# Side-chain substitutions in a minibinder against a Toprim domain-containing protein

This site asks a binder to cover nonpolar and aromatic side chains while accommodating arginines on one flank and acidic residues on another. The target is a Toprim domain-containing protein from unclassified Candidatus Bathyarchaeota, and the binder is a 63-residue miniprotein that meets it with two helices. All structures and binding effects described here are computed, and none is measured.

Target sequence: MMDMGSMGELLQELRDVLSRLSEEAASGKPLLVEGKSDVRALRSLGVEGRFITTKSGGRSIPDLALELASSWDEVIILTDFDEAGRELARRWAVELEGLGLKANMTYWRWLRGLVGSFAKDVEGLPSLIETLMRKTGIRLGKGRW

Starting binder sequence: MTQRERDAEELRWLLRQRRLYRKLLREATSPEDKARMKKGLKNVNETIAEHRAEVRRRREAEQ

Each variant carries one substitution in the binder and is compared with the working design, the best sequence up to that point.

1. Variant K39Y leaves predicted affinity about level. In helix 2, tyrosine rests against target S117 just as lysine does, so the ring finds no new partner. Elsewhere, binder E50 loses its salt bridge to target R112. Lysine stays.

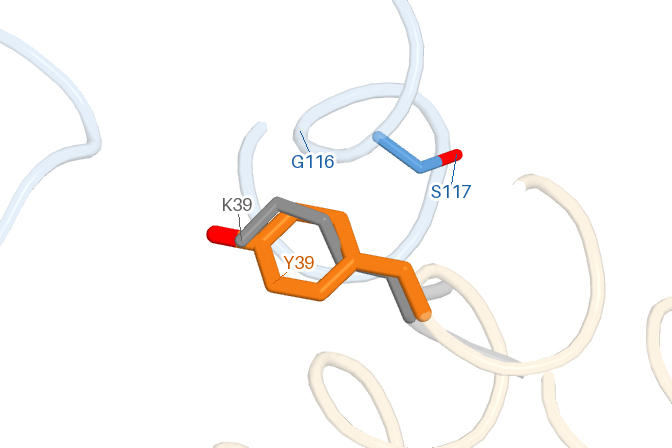
K39Y beside target G116 and S117, with the old side chain gray, the new one orange and target residues blue. The close-ups each come from a single predicted structure, whose polar contacts are dashed; the description keeps to bonds found in a majority of the models.

2. Introduced into the working design, A28E produces a loss in predicted binding. Alanine, in the loop between the helices, only grazes target M2, whereas glutamate packs against it and hydrogen-bonds to its backbone. These added contacts do not explain the loss, and the substitution is dropped.

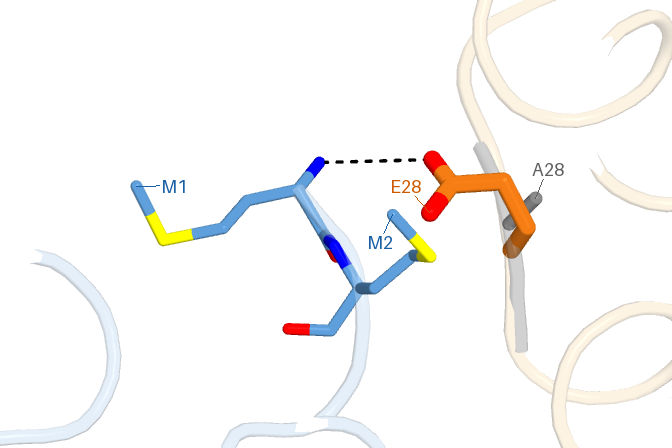
A28E with target M1 and M2.

3. Predicted affinity after A28W is reduced. Tryptophan reaches target M2 and M7, while the salt bridge from binder E50 to target R112 disappears. Since two chemically different, larger residues both fare worse, this loop position may prefer a small side chain. Alanine stays.

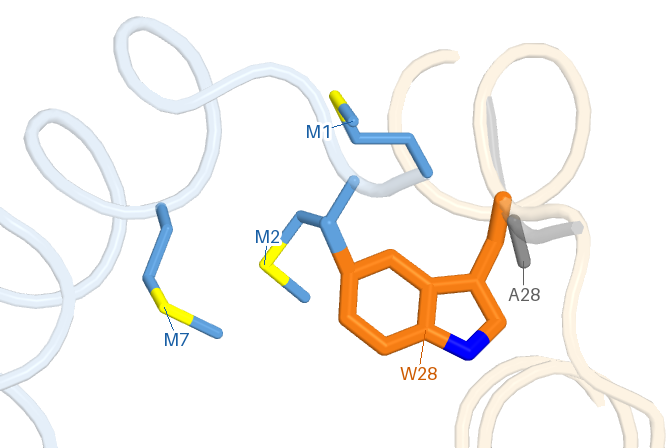
A28W with target M1, M2 and M7.

4. The computed effect of Y21N is strongly unfavorable for binding. The helix 1 tyrosine lies against target L114 and F118 and hydrogen-bonds to the L114 backbone. Asparagine bonds to the backbone of target G113 instead but supplies none of that packing, and binder W13 also loses touch with L114. Uncovering this nonpolar patch probably accounts for the cost, and tyrosine is kept.

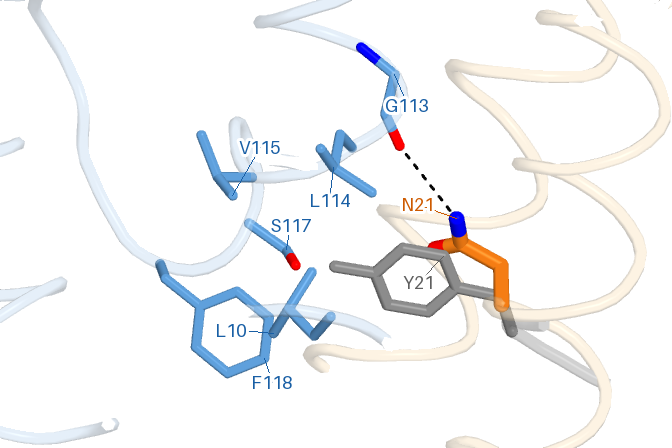
Y21N with target L10, G113, L114 and F118.

5. Predicted binding after K23S is about the same. The helix 1 lysine forms a salt bridge with target E9, while serine merely brushes target S6. That ion pair appears to contribute little, and the working design is unchanged.

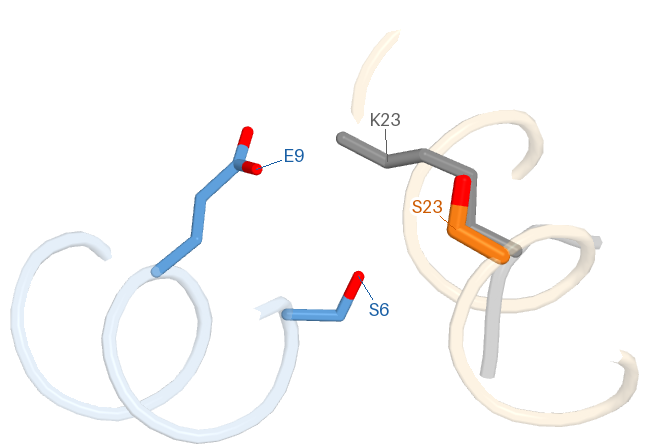
K23S with target S6 and E9.

6. Bearing T47N, the binder is predicted to bind more strongly. Like threonine, this helix 2 asparagine contacts target R109 and hydrogen-bonds to target R112, but its longer amide side chain also bonds to the R109 backbone. That bond plausibly helps, although other contacts shift too, including a new hydrogen bond from binder N43 to target R112. T47N is carried forward.

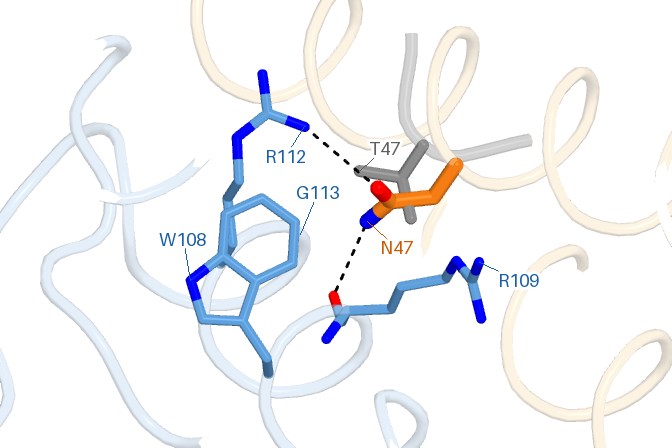
T47N with target W108, R109, R112 and G113.

7. Variant L20A gives roughly equal predicted affinity. Leucine in helix 1 sits against target S6, E9 and L10, whereas alanine makes no lasting contact. Binder Y21 also stops packing against target L114. New hydrogen bonds from binder Y21 and D33 to the target backbone may compensate. Leucine stays.

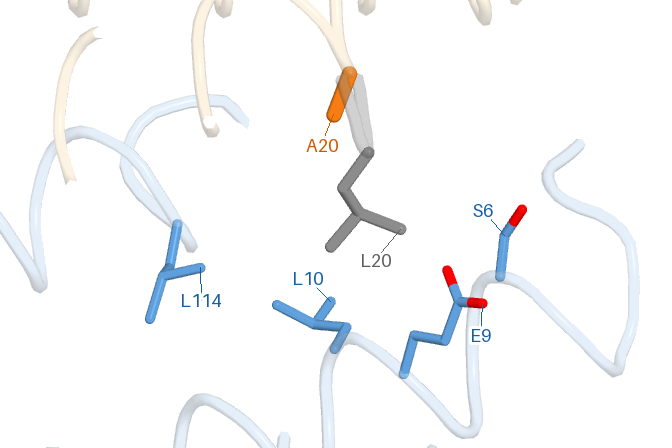
L20A with target S6, E9, L10 and L114.

8. Placed in the working design, N43D lowers predicted binding. In helix 2, a hydrogen bond to target R112 becomes a salt bridge, but binder E10 and L14 lose their packing against target W110, and binder W13 leaves target D16. The charge pairing apparently fails to repay these losses, so asparagine is kept.

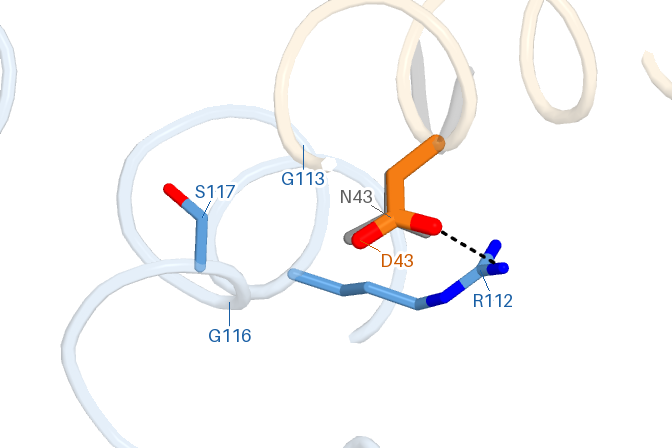
N43D with target R112, G113, G116 and S117.

9. Modelled affinity after E50F is essentially unchanged. This helix 2 position trades a salt bridge with target R86 for packing against target R109. Binder E10 loses its polar contacts with target T106 and R109, while binder Y21 gains contact with target F118. The exchanges seem to cancel, and glutamate stays.

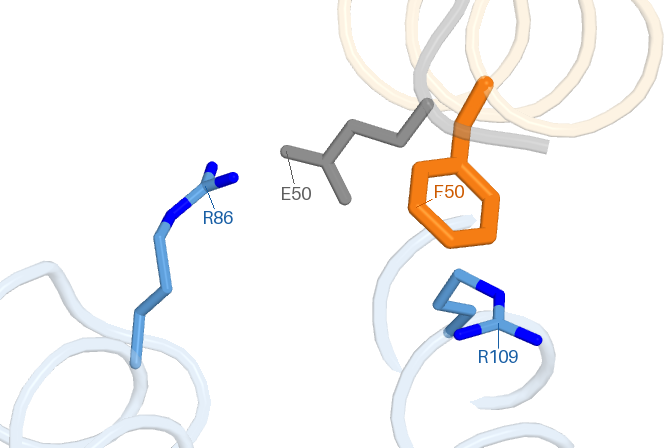
E50F with target R86 and R109.

10. The predicted effect of E50R on binding is unfavorable. A positive charge now sits near target R86 in place of the salt bridge, and several helix 1 contacts lapse. Because phenylalanine gives up the same bridge without penalty, repulsion is the likelier cause. The substitution is dropped.

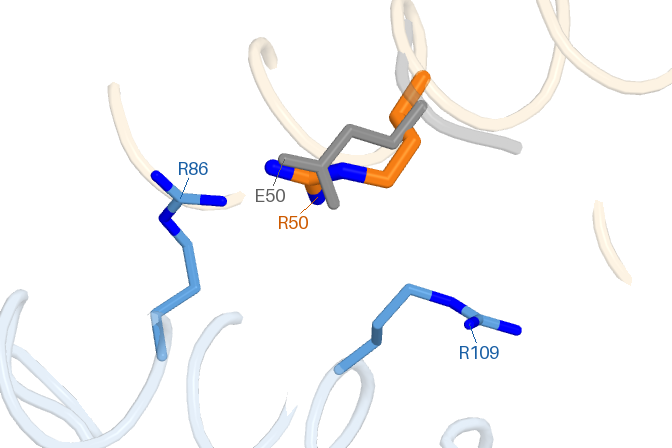
E50R with target R86 and R109.

11. Computed binding after Q17T is stronger. Threonine gives up glutamine's hydrogen bond to the backbone of target W110 but still lies against target G113 and L114, and binder L14 gains contact with target R109. A shorter side chain may let helix 1 fit this surface better. Q17T joins T47N in the working design.

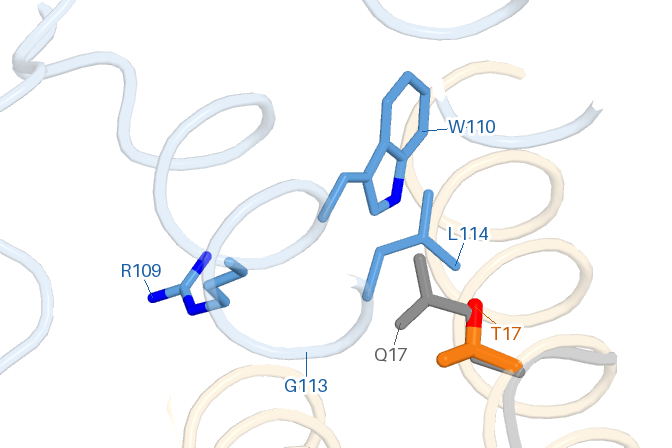
Q17T with target R109, W110, G113 and L114.

12. With E10Y, the binder is expected to bind far less strongly. The helix 1 glutamate hydrogen-bonds to target T106 and pairs with target R109. Tyrosine retains only packing against R109 and target W110, and binder L14 loses contact with both. Removing the charge and adding bulk together probably disrupts this cluster. Glutamate stays.

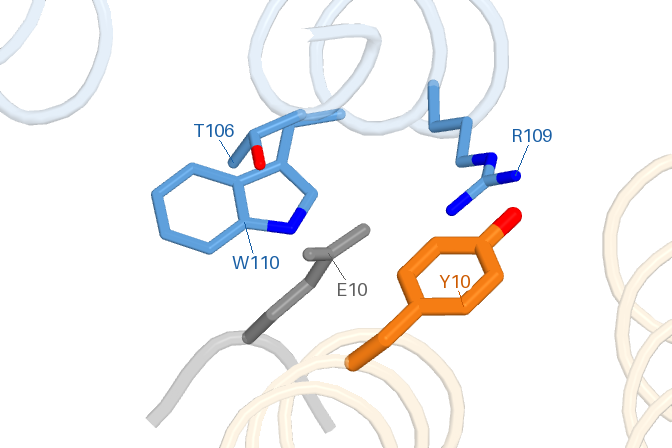
E10Y with target T106, R109 and W110.

13. Variant L14F comes out near parity in predicted affinity. Both residues reach from helix 1 to target R109 and W110. With the ring present, binder Y21 gains target F118, but binder E10 loses its contacts with target T106 and its packing against W110. The extra bulk brings no evident net benefit, and leucine is kept.

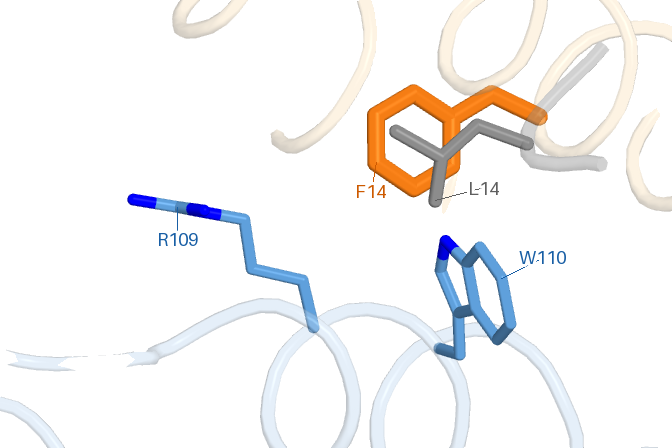
L14F with target R109 and W110.

14. Introduced into the working design, R36M produces a loss in modelled binding. Methionine preserves this helix 2 position's packing against target S117 and F118 and its main-chain hydrogen bond. It cannot reproduce arginine's side-chain bond to the S117 backbone, which is the likely cost. Arginine stays.

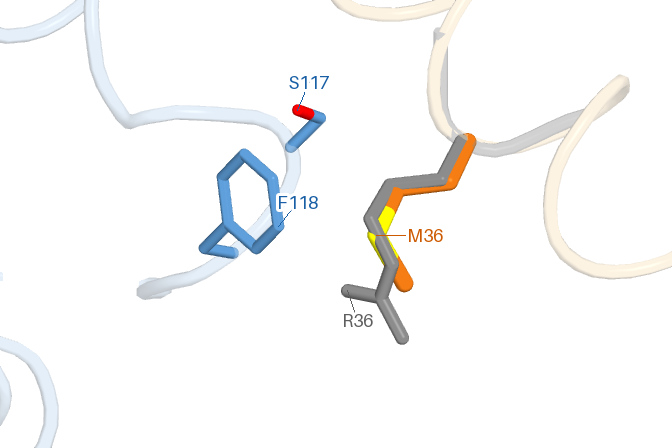
R36M with target S117 and F118.

15. Predicted affinity after R36Y is reduced. Tyrosine keeps the same contacts as methionine and, despite its hydroxyl, misses the same bond to the backbone of target S117. The two results suggest that packing alone cannot replace arginine, which is retained.

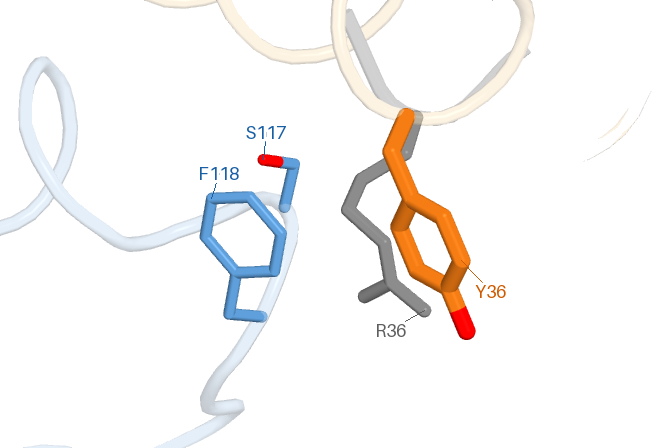
R36Y with target S117 and F118.

16. The computed effect of W13V is favorable for binding. Tryptophan in helix 1 touches target D16, V17 and W110, while valine touches only W110, and binder Y21 loses contact with target L10. The contacts do not explain the gain, though a compact residue may be easier to accommodate. W13V is carried forward.

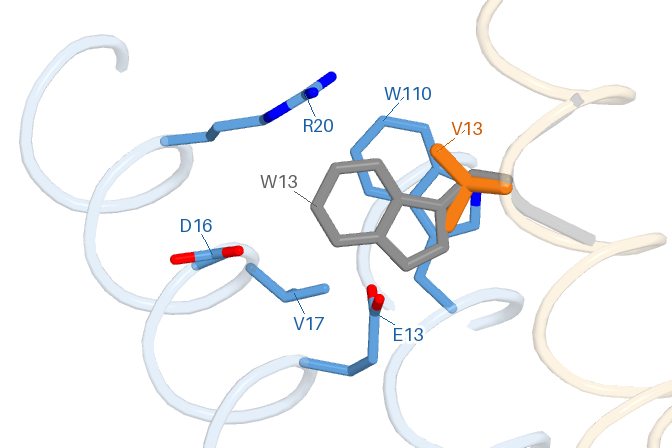
W13V with target E13, D16, V17, R20 and W110.

17. Predicted binding after E46Q is much the same. The helix 2 glutamate forms salt bridges with target R86 and R112. Glutamine still rests against R86 and hydrogen-bonds to R112, so a neutral polar partner seems sufficient. The working design keeps glutamate.

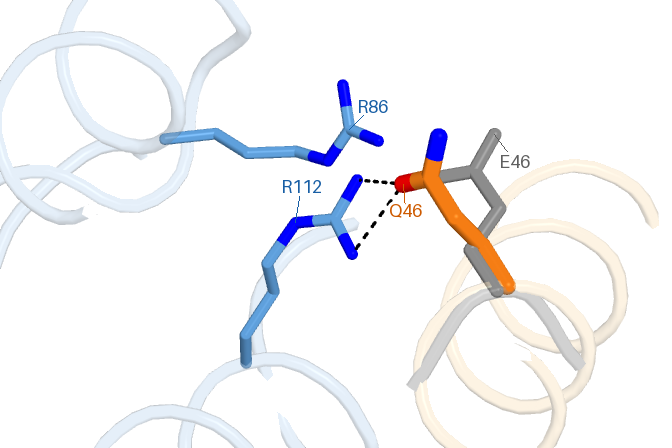
E46Q with target R86 and R112.

18. Bearing L24Q, the binder is predicted to bind about as strongly as before. Leucine in helix 1 packs against target S6 and M7. Glutamine lies against target M2 and S6 and hydrogen-bonds to S6 and the backbone of target D3. Amid several neighboring shifts, polar contacts appear to stand in for nonpolar ones. Leucine stays.

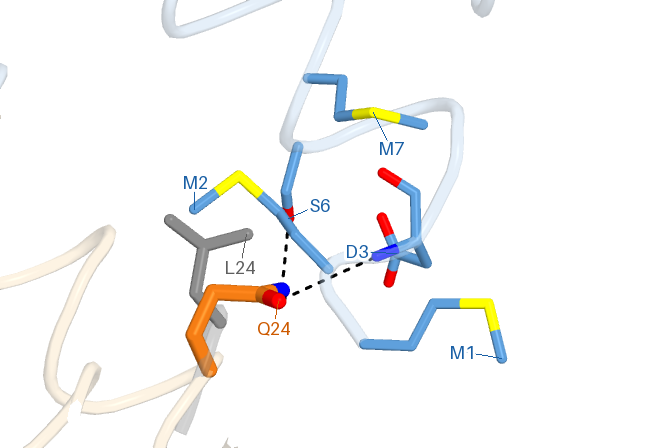
L24Q with target M1, M2, D3, S6 and M7.

19. Variant Y21H leaves predicted affinity about level. Histidine loses the hydrogen bond to the backbone of target L114 but still packs against that residue. Set beside asparagine, tried in an earlier working design, this suggests that a ring matters more than the hydroxyl. Tyrosine is kept.

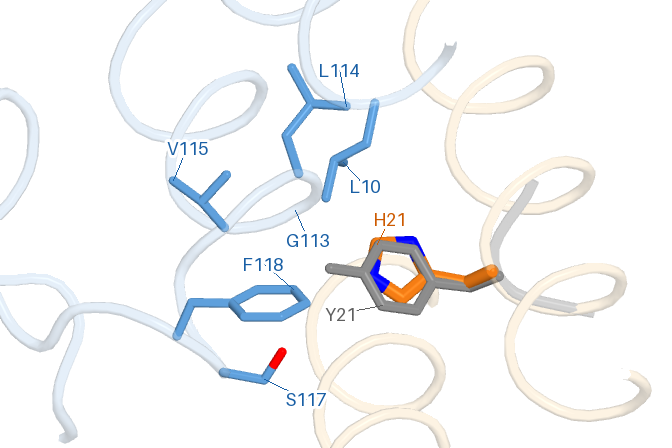
Y21H with target L10, G113, L114 and F118.

The best design overall combines W13V, Q17T and T47N, and its predicted binding is far better than that of the start, with a confidently modelled interface.

Final binder sequence: MTQRERDAEELRVLLRTRRLYRKLLREATSPEDKARMKKGLKNVNENIAEHRAEVRRRREAEQ

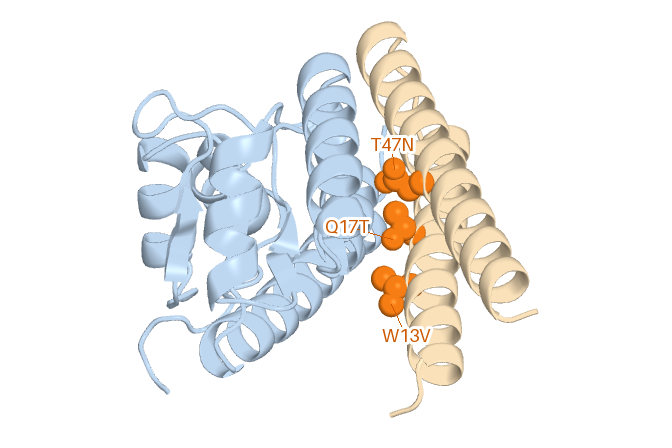
The final complex, with the target pale blue, the binder pale orange and side chains that differ from the start as orange spheres.

The predictions favor a binder that engages the target helix from T106 to F118 with both packing and hydrogen bonds. On binder helix 1, that means glutamate at 10 facing target T106 and R109, compact valine and threonine at 13 and 17 over target W110, G113 and L114, and an aromatic ring at 21 beside L114. On helix 2, they favor arginine at 36 and asparagine at 47, both bonding to the target backbone, and asparagine over aspartate at 43. Binder positions 14, 20, 23, 24, 39 and 46 each tolerate the one alternative tried.

The predictions argue against large residues at binder position 28, tyrosine at 10, a small polar residue at 21, methionine or tyrosine at 36, and a positive charge at 50 near target R86. Extra contacts or salt bridges alone are a poor guide to predicted binding at this site.